The target was an ArsR family transcriptional regulator from Victivallis.

Target sequence: MIGEKEPELDLTDTEQLQKVLKALASPIRIAILQFLHNGPSCVTLPCIKLGISQPNLSKHLQILREAGLINCRTKGTQHCYFICRPTLMGPLFGLLEQKHTYRPCSKPEQHE

Starting binder: SEIPEIAREWATNLLVERAKQSGGSLEENKENFEKRGDAFVEALKDEEFSEEELREFKEEVLENALRRVEEEQQ

Backbone model:
């Protein structure tokens, strides 16, 4: 048993709500959320799919974690990120599926 | 540097939901929306957006939220 509980979004917590706004204010972070909507993932696969470096991806993942939209769970030696606010994100995923704000570029061989 | 549509809709939905919880008048909602709009702009100042983009974001979000609250109160 991992003992984790998905955090609830407190609508009276102004600072948290503003962190969510900041997290959504990036096409790259929207693309990360769209990717994770399909299931938990390690950092390597989103880098390939989105065409961004692992350090840049880690920075965006930190912003998303600080907003409480995603979290990381260790299973064995792997770190898996997942959406952890399904009640909030359900309506937003409808918007993400209907309106794409970022087009992934899957060209990992372009960059060292 | 354009603020994504989903962020605009998140901010709009937040204002509408808070107005529904408070049950305030149209004028009270306008005052509260102005304060929260300023807070939204402050939250985005560390991002790479111009002052004009932030101003337009706030104006759009407040206008849309007020319109939705008025429609729901009729």
């Amino acid at each position: 048993m991992i003992g984790e509980k998905e955090p609830e979004l407190d609508l009276t917590d102004t600072e948290q709500l503003q962190k969510v706004l900041k997290a959504l204010a990036s096409p790259i972070r929207i693309a990360i959320l769209q990717f994770l909507h399909n299931g938990p993932s390690c950092v390597t696969l989103p880098c390939i799919k989105l065409g961004i470096s692992q350090p840049n991806l880690s920075k965006h993942l930190q912003i998303l974690r600080e907003a409480g939209l995603i979290n990381c769970r260790t299973k064995g030696t792997q770190h898996c990120y997942f959406i952890c606010r399904p009640t909030l994100m359900g309506p937003l995923f409808g918007l993400l599926e209907q309106k794409h704000t970022y087009r992934p570029c899957s060209k990992p061989e372009q960059h060292e | 540097s354009e603020i994504p549509e989903i962020a605009r809709e998140w901010a709009t939905n937040l204002l509408v939901e808070r107005a529904k919880q408070s049950g305030g008048s149209l004028e009270e909602n306008k005052e509260n929306f102005e304060k929260r709009g300023d807070a939204f702009v402050e939250a985005l100042k560390d991002e790479e957006f111009s002052e004009e983009e932030l101003r337009e974001f706030k104006e759009e979000v407040l206008e849309n939220a007020l319109r939705r609250v008025e429609e729901e109160q009729q």

Every structure and effect described here was predicted, and none rests on a binding measurement.

## Step 1: p.Glu5Arg + p.Arg18Ala + p.Leu44Arg

In helix 1 of the starting template, Glu5 formed a salt bridge with target Lys99 and Arg18 hydrogen-bonded to the target's Leu11 backbone. Leu44, in helix 2, lay against target Leu21 and Lys22. The variant came out far behind in the prediction, with no reliable binding mode. Both new arginines may have faced repulsion from target lysines, though no substitution was isolated.

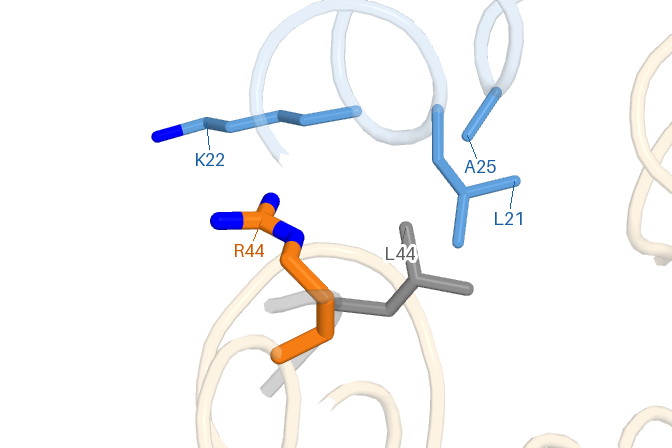
p.Leu44Arg laid onto the template's pose near target Leu21, Lys22 and Ala25, with the old side chain gray, the new one orange and target residues blue. Dashes in these pictures mark polar contacts in a single prediction; some don't hold up in repeat predictions, and the text doesn't count them.

## Step 2: p.Ala7Val

Ala7, in helix 1, touched target Leu24. The predicted effect was strongly negative. Valine kept that contact, but binder Leu44 lost target Leu21 and Lys22, suggesting that extra bulk here disturbed the surrounding fit.

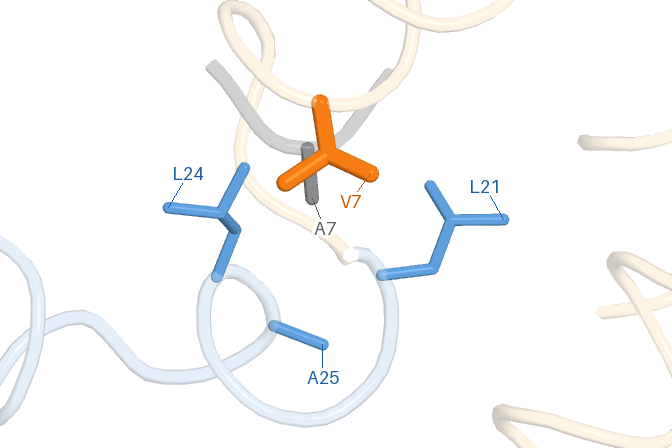
p.Ala7Val beside target Leu21, Leu24 and Ala25.

## Step 3: p.Phe57Thr

Phe57 reached from helix 3 to target Leu21. The variant was a poorer predicted binder. Threonine made no lasting target contact, probably being too short and polar to cover that leucine.

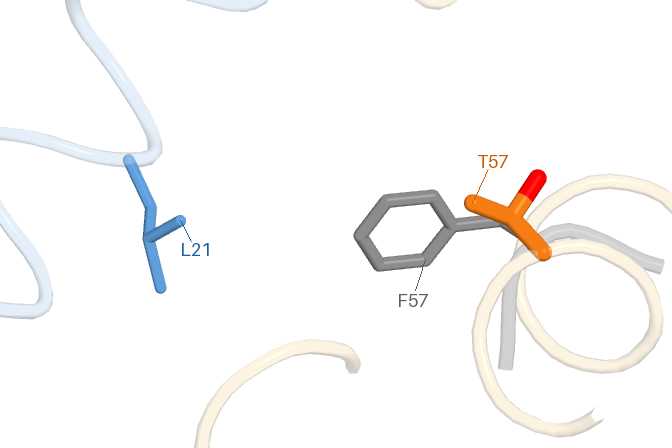
p.Phe57Thr near target Leu21.

## Step 4: p.Pro4Leu

Pro4, in the loop before helix 1, rested on target Ala25, Ser26 and Pro27. The leucine variant was expected to be a much weaker binder and could not be placed reliably. Proline's compact, rigid ring may have both fitted this turn and steadied the start of the helix.

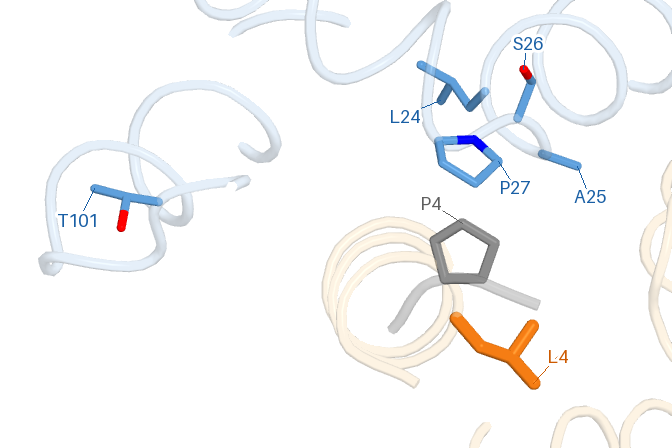
p.Pro4Leu with target Leu24, Ala25, Ser26, Pro27 and Thr101.

## Step 5: p.Leu44Glu

This substitution replaced the binder leucine lying against target Leu21 and Lys22. It was predicted to be severely deleterious, and no convincing complex emerged. With both charges now having fared badly here, the position probably needed a nonpolar side chain.

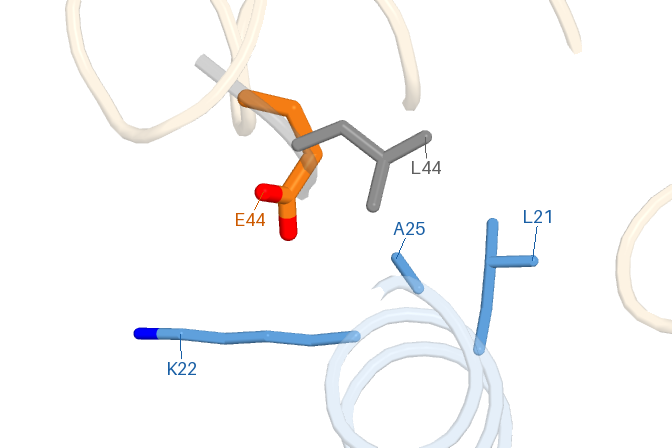
p.Leu44Glu laid onto the template's pose near target Leu21, Lys22 and Ala25.

## Step 6: p.Glu5Leu + p.Phe40Thr + p.Glu47Gln

Glu5 paired with target Lys99, and Phe40 in helix 2 touched target Leu21. Glu47, in the following loop, contacted target Lys22 and formed a salt bridge with target Arg29. The combination fell far behind in the prediction. Both salt bridges disappeared, and although Thr40 still reached target Leu21, binder Leu44 no longer did. Any of these losses could have contributed.

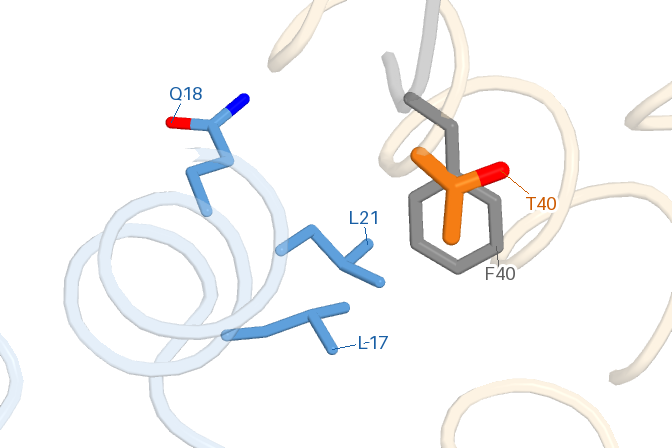
p.Phe40Thr near target Leu17, Gln18 and Leu21.

## Step 7: p.Glu5Leu

Here only the binder's partner for target Lys99 changed. The substitution was predicted to be neutral, and the template stayed. Leu5 met target Leu95 instead, so the salt bridge seemed replaceable, and step 6 more likely suffered from its other substitutions.

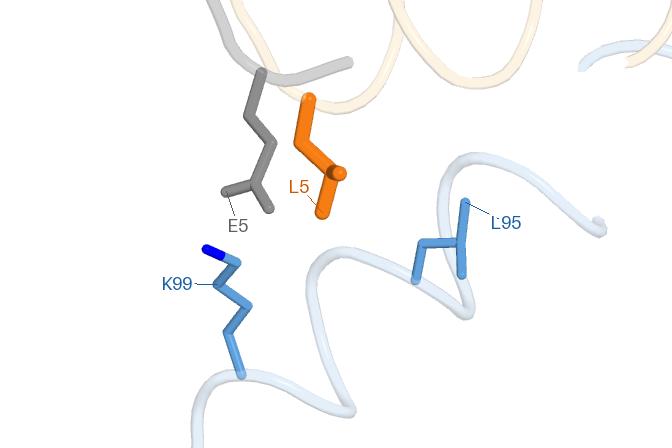
p.Glu5Leu with target Leu95 and Lys99.

## Step 8: p.Ala7Met + p.Arg36Tyr + p.Leu44Ile

Ala7 contacted target Leu24, Arg36 in helix 2 grazed target Thr14 and Leu17, and Leu44 met target Leu21 and Lys22. A far poorer predicted binder resulted. Met7 and Ile44 both reached target Leu21 and Ala25, and Tyr36 found target Leu11, but binder Phe57 lost its contact. Crowding around target Leu21 was a possible cause.

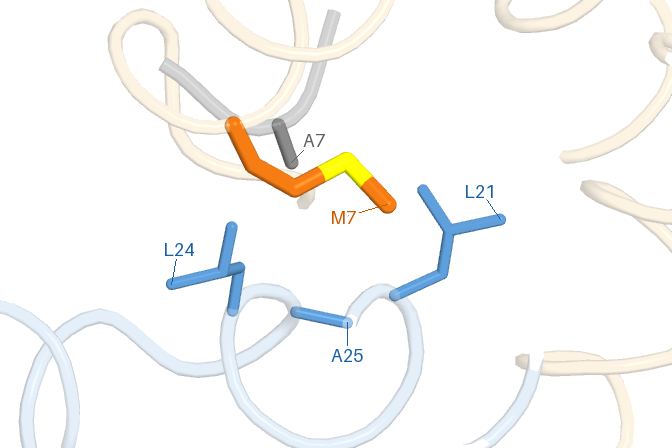
p.Ala7Met beside target Leu21, Leu24 and Ala25.

## Step 9: p.Ala7Leu + p.Ala39Ser + p.Glu47Gln

Ala7 sat against target Leu24, Ala39 in helix 2 brushed target Gln18, and Glu47 paired with target Arg29. The predicted effect was negative. Leu7 added target Ala25, Ser39 changed little, and Gln47 lost the salt bridge. Either bulk at position 7 or the missing charge might have been responsible.

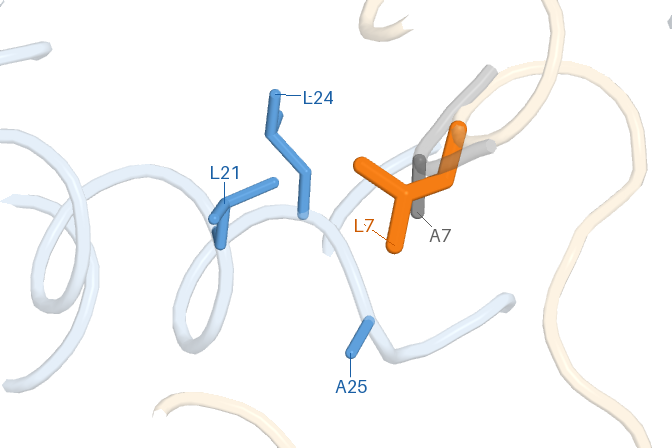
p.Ala7Leu beside target Leu21, Leu24 and Ala25.

## Step 10: p.Phe40Met

The Phe40 ring lay on target Leu21. Predicted binding was essentially unchanged, so the template stood. Methionine touched both target Leu17 and Leu21, suggesting that a flexible hydrophobic chain could stand in for the ring.

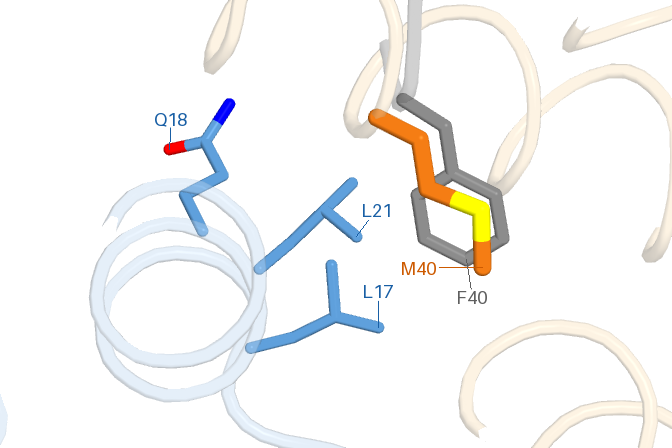
p.Phe40Met near target Leu17, Gln18 and Leu21.

## Step 11: p.Trp10Leu

Trp10, in helix 1, spanned target Leu9, Leu17, Val20, Leu21, Leu24 and Leu88. The variant came out ahead in the prediction and became the template. Leu10 kept target Val20, Leu21 and Leu24 and added Leu92. Binder Glu9 also reached target Leu92, and the binder's Ala39 backbone hydrogen-bonded to target Gln18. A smaller hydrophobe perhaps let the helices settle better.

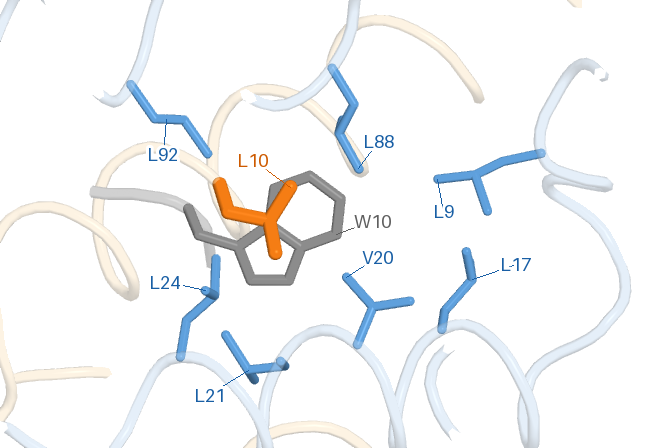
p.Trp10Leu among target Leu9, Leu17, Val20, Leu21, Leu24, Leu88 and Leu92.

## Step 12: p.Ala39Leu

Ala39 now bonded to target Gln18 through its backbone. With leucine, the design was expected to be a much weaker binder. The bond survived and Leu39 added target Thr14, while binder Arg18 lost target Leu11. These contacts did not explain so large a drop.

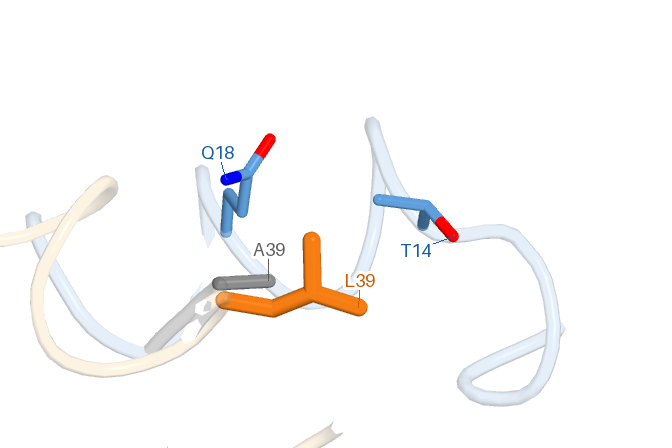
p.Ala39Leu with target Thr14 and Gln18.

## Step 13: p.Leu14Val

Leu14, in helix 1, leaned on target Leu17. The substitution was predicted to be deleterious. Valine retained that contact, but binder Arg18 and Arg36 both let go of target Leu11, perhaps loosening this edge of the interface.

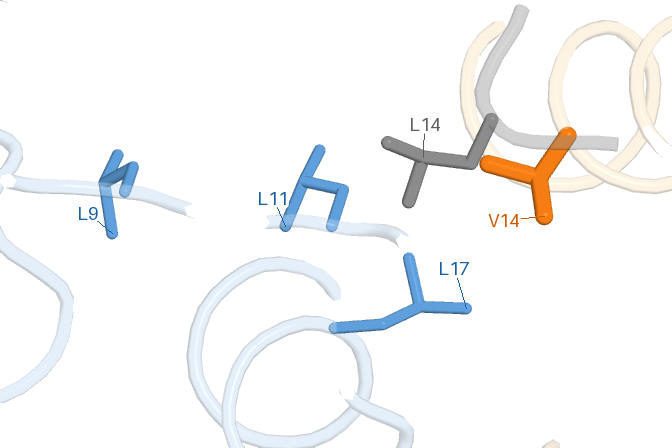
p.Leu14Val near target Leu9, Leu11 and Leu17.

## Step 14: p.Leu10Phe + p.Leu14Val + p.Gln21Arg

Along helix 1, Leu10 touched target Val20, Leu21, Leu24 and Leu92, Leu14 touched target Leu17, and Gln21 touched target Leu11. The predicted effect was positive, and all three substitutions entered the template. Phe10 gave up target Leu92 but recovered Leu9 and Leu88, while Val14 and Arg21 kept their predecessors' partners. Since Val14 had fared worse alone, it may have suited a larger neighbor at position 10, but credit could not be assigned.

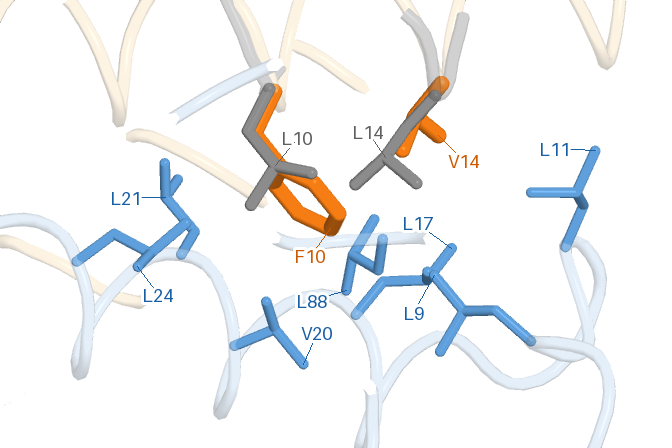
p.Leu10Phe + p.Leu14Val among target Leu9, Leu11, Leu17, Val20, Leu21, Leu24 and Leu88.

## Step 15: p.Phe40Leu

Phe40 still covered target Leu21. Leucine was neutral in the prediction and was not adopted. It held the same contact, again suggesting that aromaticity was unnecessary here.

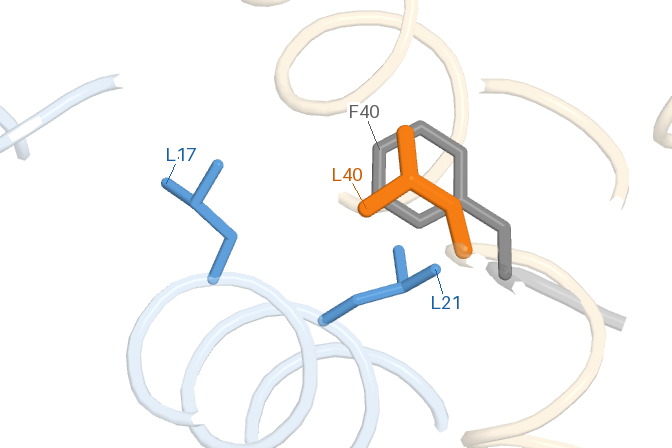
p.Phe40Leu near target Leu17 and Leu21.

## Step 16: p.Ile6Val + p.Asn13Met + p.Ala39Leu

In helix 1, Ile6 nestled among target Leu24, Ile30, Leu92 and Leu96, while Asn13 had no consistent partner. Ala39 made its backbone bond to target Gln18. The variant came out level in the prediction, leaving the template in place. Val6 kept the same partners, Met13 skimmed target Leu92, and Leu39 added target Thr14. The cost of Leu39 in step 12 apparently depended on context or was offset here.

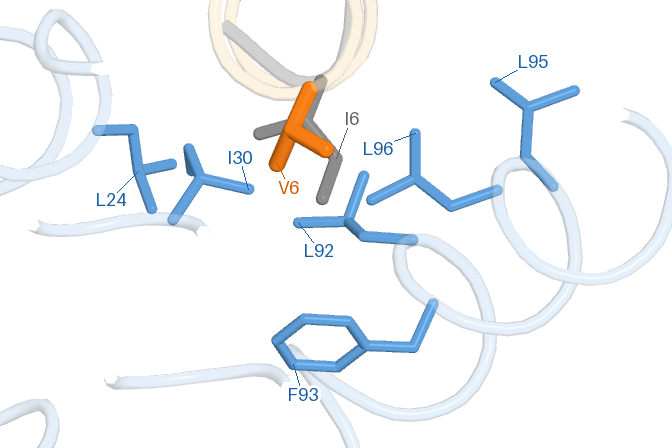
p.Ile6Val among target Leu24, Ile30, Leu92, Phe93, Leu95 and Leu96.

## Step 17: p.Arg18Val + p.Ala39Ile + p.Glu47Val

Arg18 only brushed target Leu11 and Thr12, Ala39 bonded to target Gln18, and Glu47 engaged target Lys22 and Arg29. The net predicted effect was negligible, and nothing was carried forward. Val18 contacted target Leu11, Ile39 lay against target Thr14 and Gln18, and Val47 kept only target Lys22. Added nonpolar contact may have balanced the lost salt bridge.

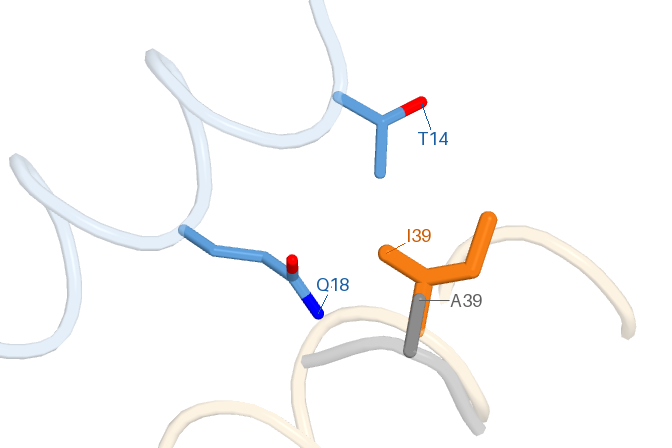
p.Ala39Ile with target Thr14 and Gln18.

## Step 18: p.Pro4Met + p.Ala39Leu + p.Phe40Ser

Pro4 now touched target Ala25 and Ile30, Ala39 bonded to target Gln18, and Phe40 covered target Leu21. The set was predicted to be highly deleterious. The binder shifted: Met4 met target Pro27, Leu39 and Ser40 had no stable partners, and binder Ile6 left target Leu92 and Leu96. Losing both the proline and a hydrophobe plausibly unseated it.

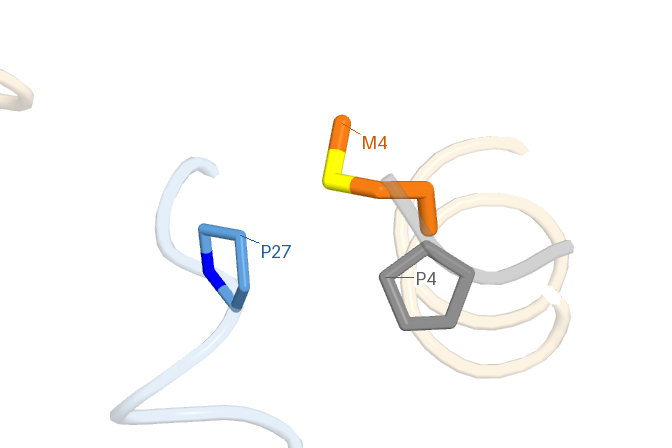
p.Pro4Met near target Pro27, with the old binder laid onto the new pose.

## Step 19: p.Pro4Phe + p.Ala7Val + p.Val14Ile

Pro4 rested on target Ala25 and Ile30, Ala7 on target Leu24, and Val14 on target Leu17. This design was a much poorer predicted binder. Phe4 found no lasting partner, Val7 added target Ala25, Ile14 kept its contact, and binder Phe57 lost target Leu21. Steps 2 and 4 made positions 7 and 4 the likeliest causes.

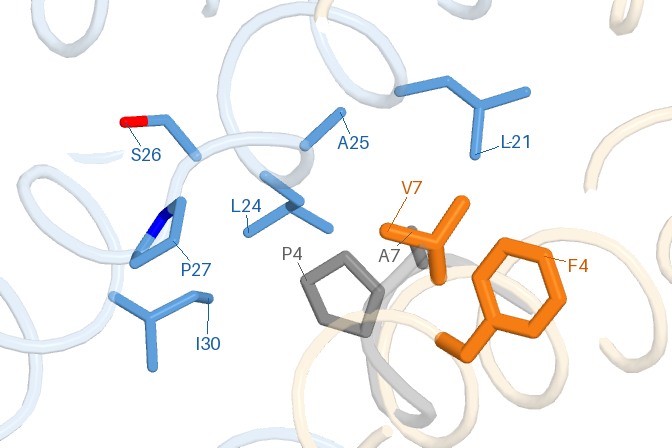
p.Pro4Phe + p.Ala7Val near target Leu21, Leu24, Ala25, Ser26, Pro27 and Ile30.

## What the predictions favored

The best design came from step 14 and differed from the start by p.Trp10Phe + p.Leu14Val + p.Gln21Arg. It was expected to be a stronger binder than the start, with a confidently modelled interface.

Final binder: SEIPEIAREFATNVLVERAKRSGGSLEENKENFEKRGDAFVEALKDEEFSEEELREFKEEVLENALRRVEEEQQ

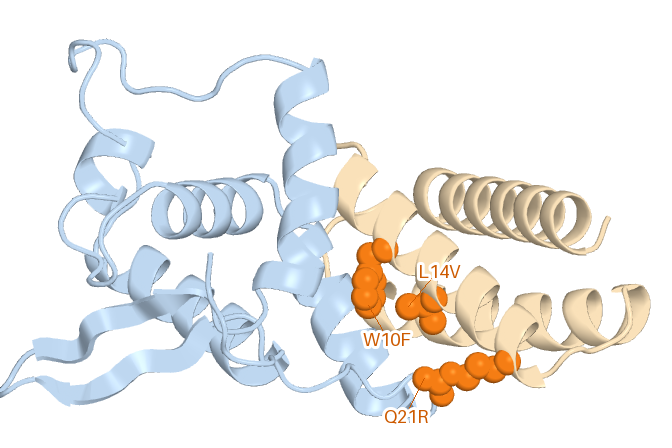
The final complex, with the target pale blue, the binder pale orange and side chains differing from the start as orange spheres.

The predictions favored nonpolar cover for the target's leucine-rich surface, especially Leu21 and Leu24. Binder position 10 did best with phenylalanine, alongside Val14 and Arg21, and leucine there also beat tryptophan. Position 6 suited isoleucine and tolerated valine in combination. Target Leu21 called for Leu44, Phe57 and a sizeable hydrophobe at binder position 40, whether phenylalanine, methionine or leucine.

Binder Pro4 and Ala7 were best left alone, as every variant replacing either fell behind. The predictions also argued against charge at position 44 and small polar residues at 57 and probably 40, while bulk at 39 brought no gain. The peripheral salt bridges seemed more negotiable, and added contacts alone did not signal better predicted binding.